Researcher: Which surface does this minibinder cover on its target, a DUF3168 domain-containing protein from Micromonosporaceae?

The target sequence is MIREHADAVLALLRAAPGTTALTVYDGAVAEDPVTGRSKPPPYALVYFADADPEEPDSRPLSARPARYVLRAYVHSVGLTATASRSVAERVRAALLNVRPTVAGRQCWPIRREDGQPPQRDDSTGSPVMDRVDVYRLESEPA

The starting binder is MSPEEQARSVKRILRRLEREFLRFLRKNPGVSEENVKEQQKFIKKINKYQTRYVRLKREIRRERAQ

The two are predicted to dock like this:
Amino acid sequence: MIREHADAVLALLRAAPGTTALTVYDGAVAEDPVTGRSKPPPYALVYFADADPEEPDSRPLSARPARYVLRAYVHSVGLTATASRSVAERVRAALLNVRPTVAGRQCWPIRREDGQPPQRDDSTGSPVMDRVDVYRLESEPA
Amino acid sequence: MSPEEQARSVKRILRRLEREFLRFLRKNPGVSEENVKEQQKFIKKINKYQTRYVRLKREIRRERAQ
């Protein structure tokens, strides 16, 4: 179930509006095969995790539709704070309030759970700016 | 331990891991190889416990349907 929903999110991100295609990585930044170093920004890096639906009462039991929840942890990475914010805005435009298509599922509009301002990452020797936003996708059987 | 007790325990671990992951992201900005490895470990662990939680909920439903 996670793969189908994650693929839908990745497809939305890769179609993000803008003058150039948004580089989107799933779980790992690509490395330059010659130098072995990570590819330079700008890009989005996404981690996916299943989450439990917030259910107010576990009773009565199985009369409810089987809800599914996916969280996407999206790093919006740029060489400057402005570039990082620009990536984050493209991510927001691609995901926020968008209803993805997943076969056999009825999806709700994607929501944003959390966001942070860009922060400097000096750890790699080539400083970058990194902003993390958390998006939530919910679905039920169609 | 009953499946219900196991499910509650797993849920507590999941909520803790989710909070710890967000805290890690706030305290360790960036996407260095070291940070990405640690983030991947968090995600793998969260997904492992979520899978176990889903299995336990299915088991509880089966037992109640008998």

Modeller: Its two helices and connecting loop lie across strands bearing the target's Y47, Y73 and H75, and reach neighboring loops rich in acidic residues. All structures and binding outcomes here are computed estimates, not measurements.

Researcher: What does N to Y at position 47, in the binder's second helix, do?

Modeller: That mutant is predicted to bind far worse. N47 hydrogen-bonds to the backbone of target F48 and D50 and rests against A49, whereas tyrosine leaves no reliable placement for the binder. The ring is probably too bulky for such a close approach.

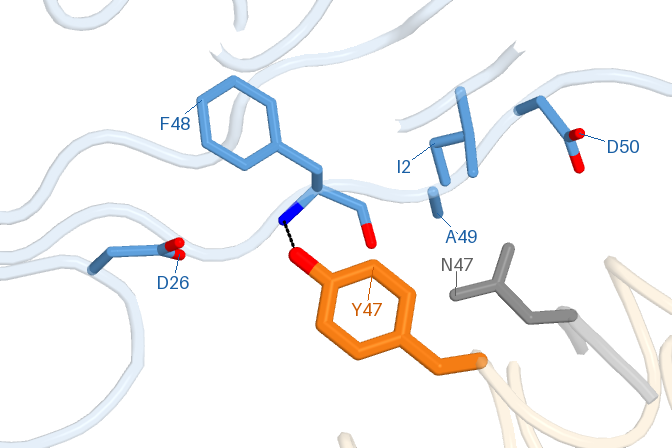
N to Y at position 47 near target F48, A49 and D50, with the old side chain gray, the new one orange and target residues blue. These views use one predicted model apiece and draw its polar contacts as dashes; some don't hold up in repeat predictions, and the text doesn't count them.

Researcher: And R to Y at position 26, in the first helix?

Modeller: Predicted binding is about the same. A salt bridge to target D114 goes while contact with Q116 stays, suggesting that this charge pair is dispensable.

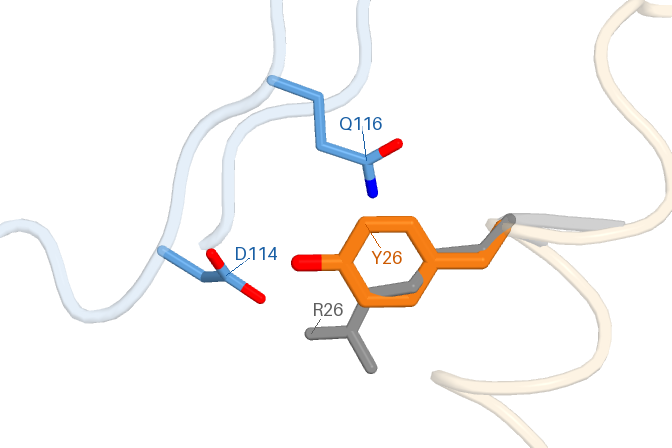
R to Y at position 26, with target D114 and Q116.

Researcher: What about V to I at position 36, in the second helix?

Modeller: The predicted effect is neutral. Valine only grazes the target. Isoleucine settles against target L45, but binder V31 loses its contact there, so the changes may cancel.

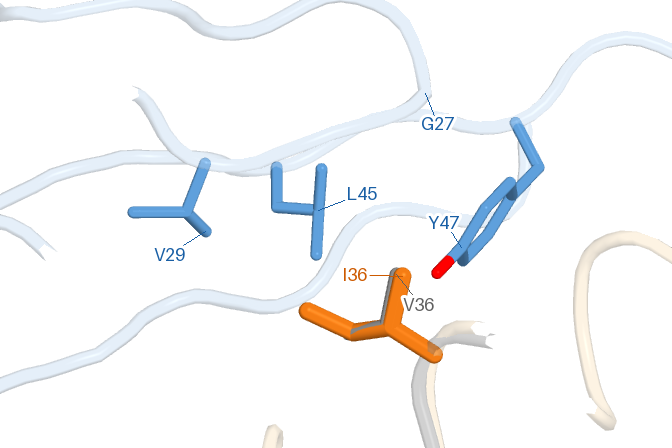
V to I at position 36, with target G27, L45 and Y47.

Researcher: Further along that helix, Q to M at position 50?

Modeller: This is predicted to strengthen binding, and the mutant becomes the working design. Glutamine lies against target D50 and A51, and methionine extends that contact to D52, although binder K57 loses its salt bridge there. A flexible, nonpolar chain may follow this surface more closely.

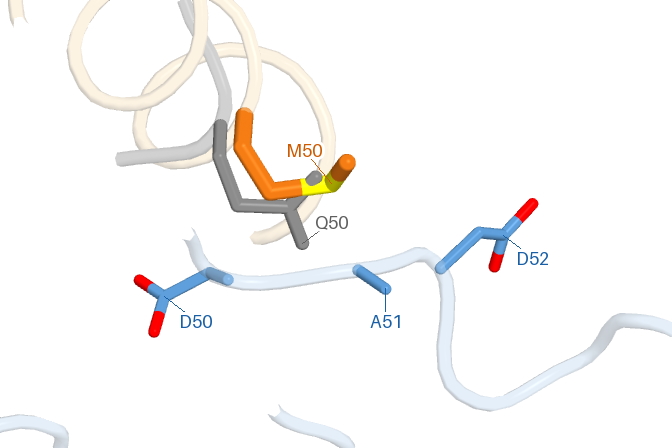
Q to M at position 50, with target D50, A51 and D52.

Researcher: How does L to F at position 22, in the first helix, fare?

Modeller: It is computed to be highly unfavorable. Leucine sits against target Y73, while the phenylalanine mutant has no dependable bound arrangement. The rigid ring may not fit.

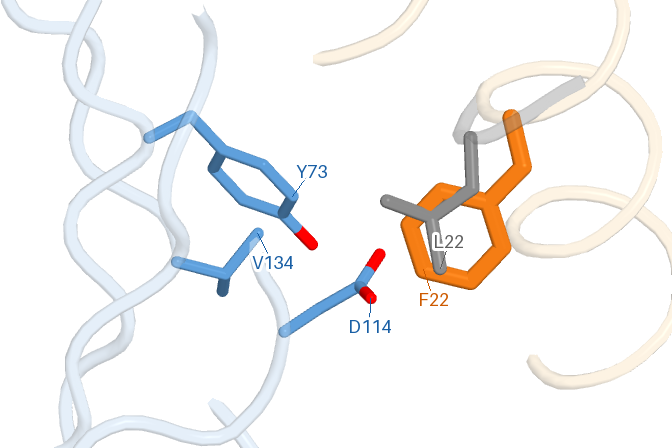
L to F at position 22, overlaid on the earlier design's pose, with target Y73, D114 and V134.

Researcher: And L to A at position 22?

Modeller: It is predicted to bind much more weakly. Alanine makes no lasting target contact, probably because it is too short. Binder L25 now meets target Y73, and binder S32 hydrogen-bonds to target S123, apparently without making up the loss.

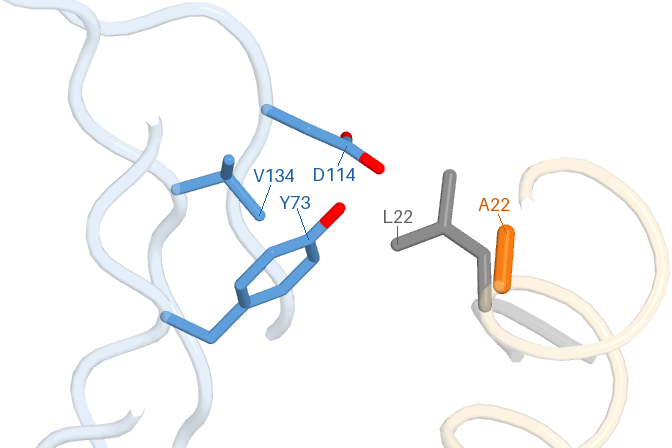
L to A at position 22, with target Y73, D114 and V134.

Researcher: Next door, F to M at position 21?

Modeller: The predicted effect is negative. Both side chains touch target Y73, but an aromatic ring may pair better with that tyrosine. Binder Q39 also loses its hydrogen bond to target Y47.

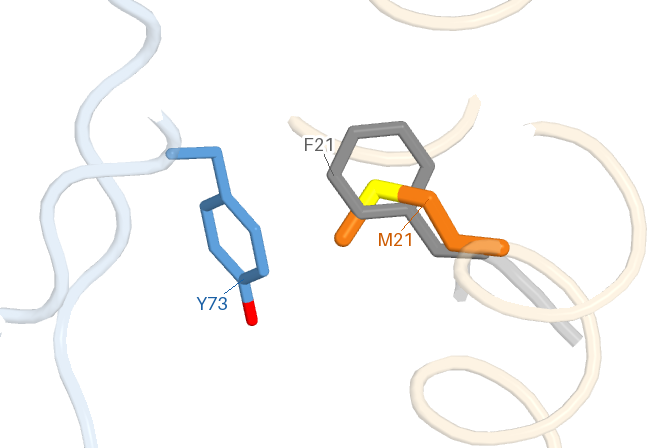
F to M at position 21, with target Y73.

Researcher: A helical turn away, L to M at position 25?

Modeller: Computed binding is essentially unchanged. Leucine skims target Y73, H75, Q119 and V132. Methionine, also nonpolar, leans more firmly on V132 to no evident benefit, so leucine stays.

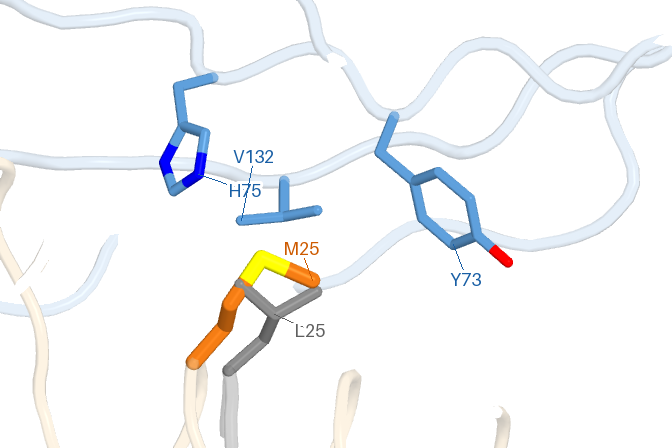
L to M at position 25, with target Y73, H75 and V132.

Researcher: What happens with R to I at position 26?

Modeller: It is predicted to weaken binding sharply. In the working design, arginine only brushes target Q116 and Q119. Isoleucine rests on Q116, while binder N47 loses contact with target A49. The tolerated tyrosine also touches Q116, so the local contacts do not explain this drop.

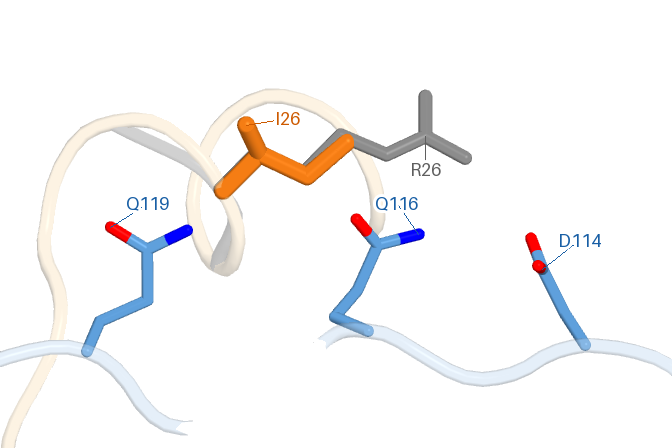
R to I at position 26, with target D114, Q116 and Q119.

Researcher: And L to Y at position 22?

Modeller: This mutant is predicted to bind far worse, though it still touches target Y73. Alongside phenylalanine and alanine, it suggests that leucine's size and shape matter beyond simply making contact.

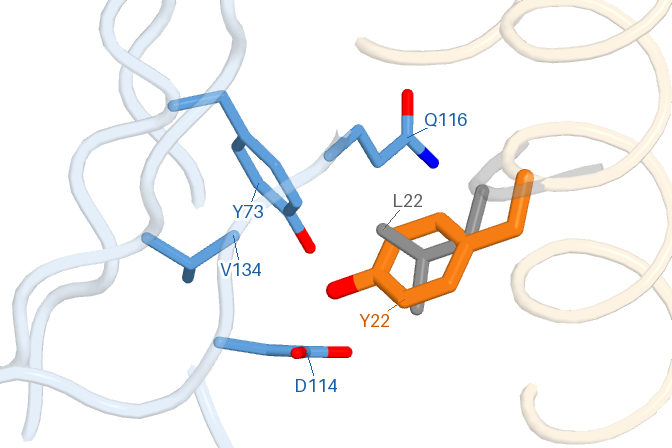
L to Y at position 22, with target Y73, D114, Q116 and V134.

Researcher: In the second helix, Y to Q at position 53?

Modeller: The predicted effect is strongly negative. Tyrosine both lies against target D52 and hydrogen-bonds to it; with glutamine, the binder's placement becomes uncertain. Glutamine can form hydrogen bonds too, but may lack the necessary reach and flat surface.

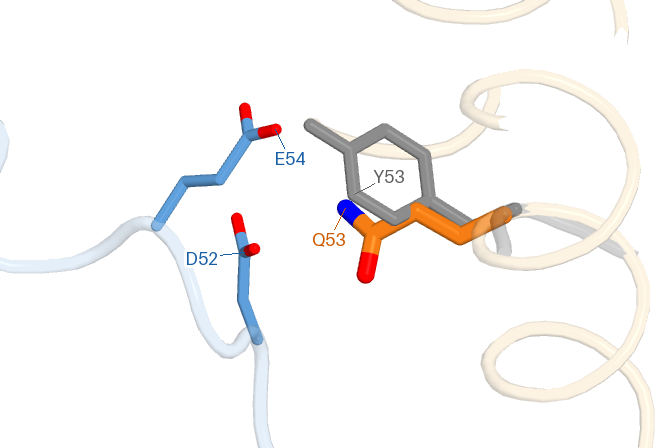
Y to Q at position 53, overlaid on the earlier design's pose, with target D52 and E54.

Researcher: What about S to Y at position 32, in the binder's loop?

Modeller: It is predicted to bind much more weakly. Serine hardly reaches the target, whereas tyrosine touches target S38, D121, T124 and V128 and hydrogen-bonds to the S126 backbone. However, binder Q39 and N47 lose hydrogen bonds to target Y47 and F48, respectively. The added bulk may unsettle the center of the interface.

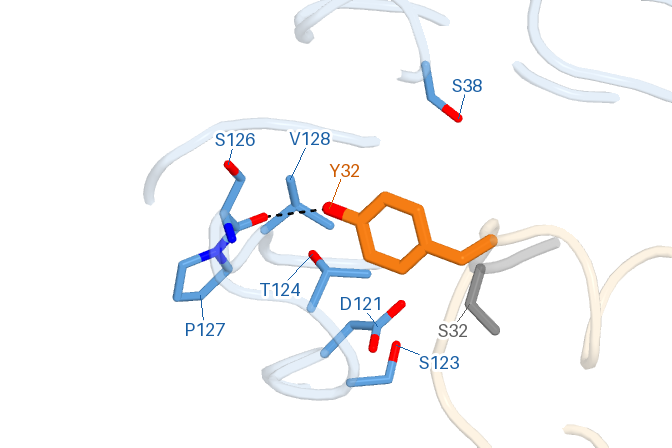
S to Y at position 32, with target S38, D121, T124, S126 and V128.

Researcher: And Q to H at position 39, in the second helix?

Modeller: This mutant is predicted to bind more tightly, so H39 joins M50 in the working design. Histidine keeps glutamine's packing and hydrogen bond with target Y47, but drops the bond to H75. Farther away, binder K57 and R61 gain salt bridges to target D57 and E55, and binder I60 meets target D57. The compact ring may seat the whole helix better.

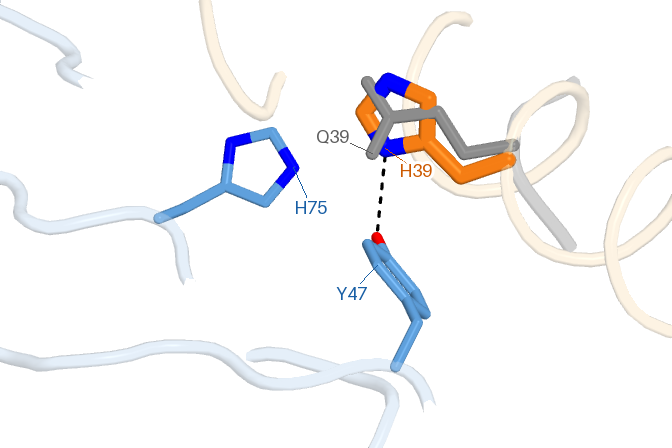
Q to H at position 39, with target Y47 and H75.

Researcher: What does L to R at position 22 do?

Modeller: It is computed to be very unfavorable. Packing against target Y73 gives way to a salt bridge with E113, but the new positive charge sits near target R71, which probably repels it. The binder shifts, and its K57, I60 and R61 lose their newly gained contacts.

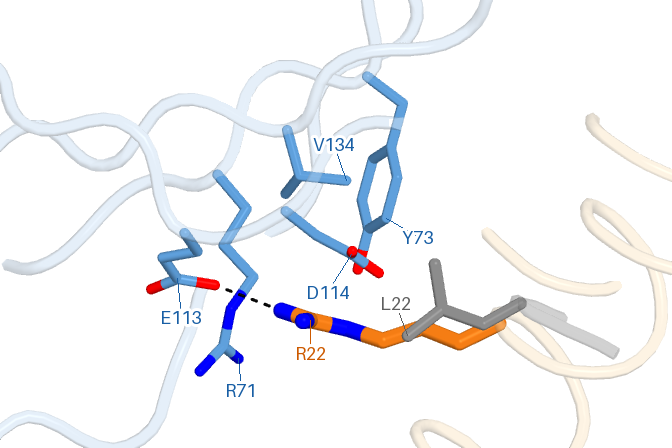
L to R at position 22, with target R71, Y73 and E113.

Researcher: In the loop, V to T at position 31?

Modeller: That is predicted to weaken binding greatly. Valine nestles among target Y43, L45, H75 and V77. Threonine hydrogen-bonds to Y43 and still touches L45 and H75, but loses V77, while binder N47, Y53 and I60 also shed contacts. The side chains are similar in size, so the hydroxyl probably suits this largely nonpolar patch poorly.

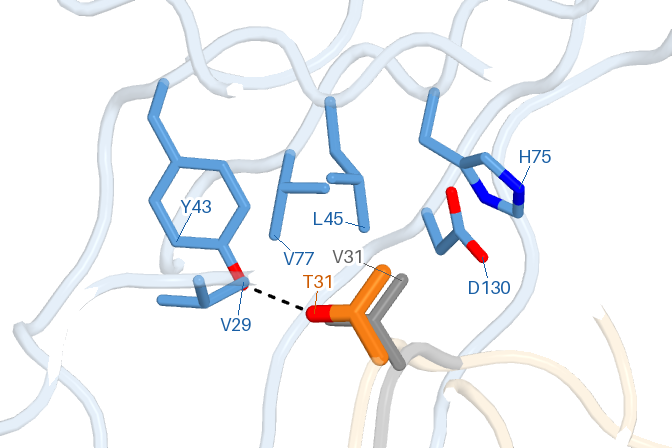
V to T at position 31, with target Y43, L45, H75 and V77.

Researcher: How about E to V at position 18, in the first helix?

Modeller: The mutant is predicted to bind far worse. Glutamate forms a salt bridge with target R71, which short, uncharged valine cannot supply, and no trustworthy pose emerges. That pairing may anchor the helix.

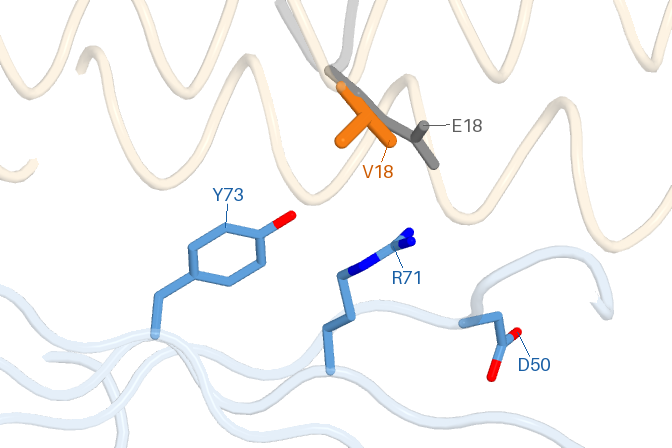
E to V at position 18, with target D50, R71 and Y73.

Researcher: And R to S at position 61, in the second helix?

Modeller: The edit is computed to be unfavorable. Arginine pairs with target E55 and lies against target L61, while serine holds no stable contact. Binder Y53 loses its hydrogen bond to target D52, and binder I60 and R64 leave target D57. A long, positive side chain seems to hold this end down.

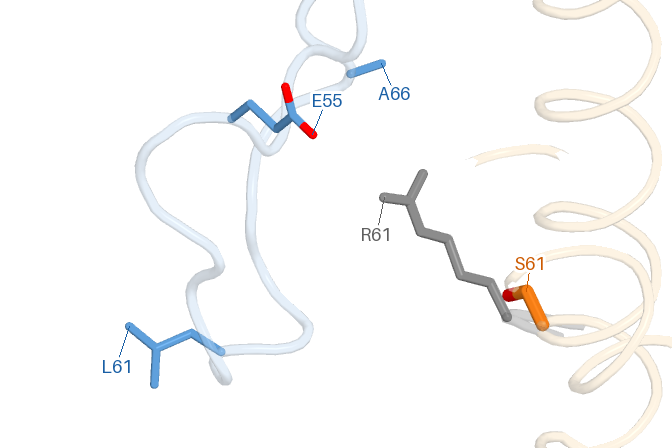
R to S at position 61, with target E55, L61 and A66.

Researcher: Which design comes out best overall?

Modeller: The one with Q to M at position 50 and Q to H at position 39. It is predicted to bind far better than the start, with a confidently modelled interface.

Its sequence is MSPEEQARSVKRILRRLEREFLRFLRKNPGVSEENVKEHQKFIKKINKYMTRYVRLKREIRRERAQ

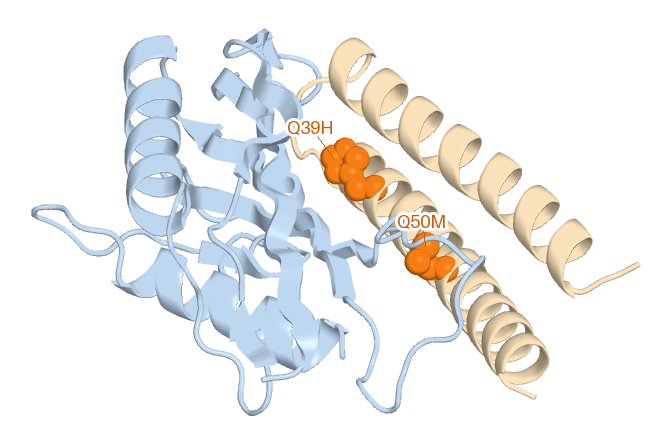
The final complex, with the target pale blue, the binder pale orange and the edited M50 and H39 side chains as orange spheres.

Researcher: So what does this target want from a binder?

Modeller: The predictions favor well-fitted nonpolar groups over the strands: aromatic F21 and medium-sized L22 against target Y73, and V31 in the patch around target L45. They also favor specific polar partners, with acidic E18 facing target R71, H39 against target Y47, and the small amide of N47 on the target's backbone. Toward the acidic loop, they prefer binder M50 and Y53 beside target D52, and long, basic R61 reaching target E55.

They argue against rings, truncation or positive charge at binder position 22, a hydroxyl at 31, tyrosine's bulk at 32 or 47, and isoleucine at 26. Positions 25 and 36 tolerate conservative edits. Extra contacts alone do not improve predicted binding, especially when central hydrogen bonds are lost along the way.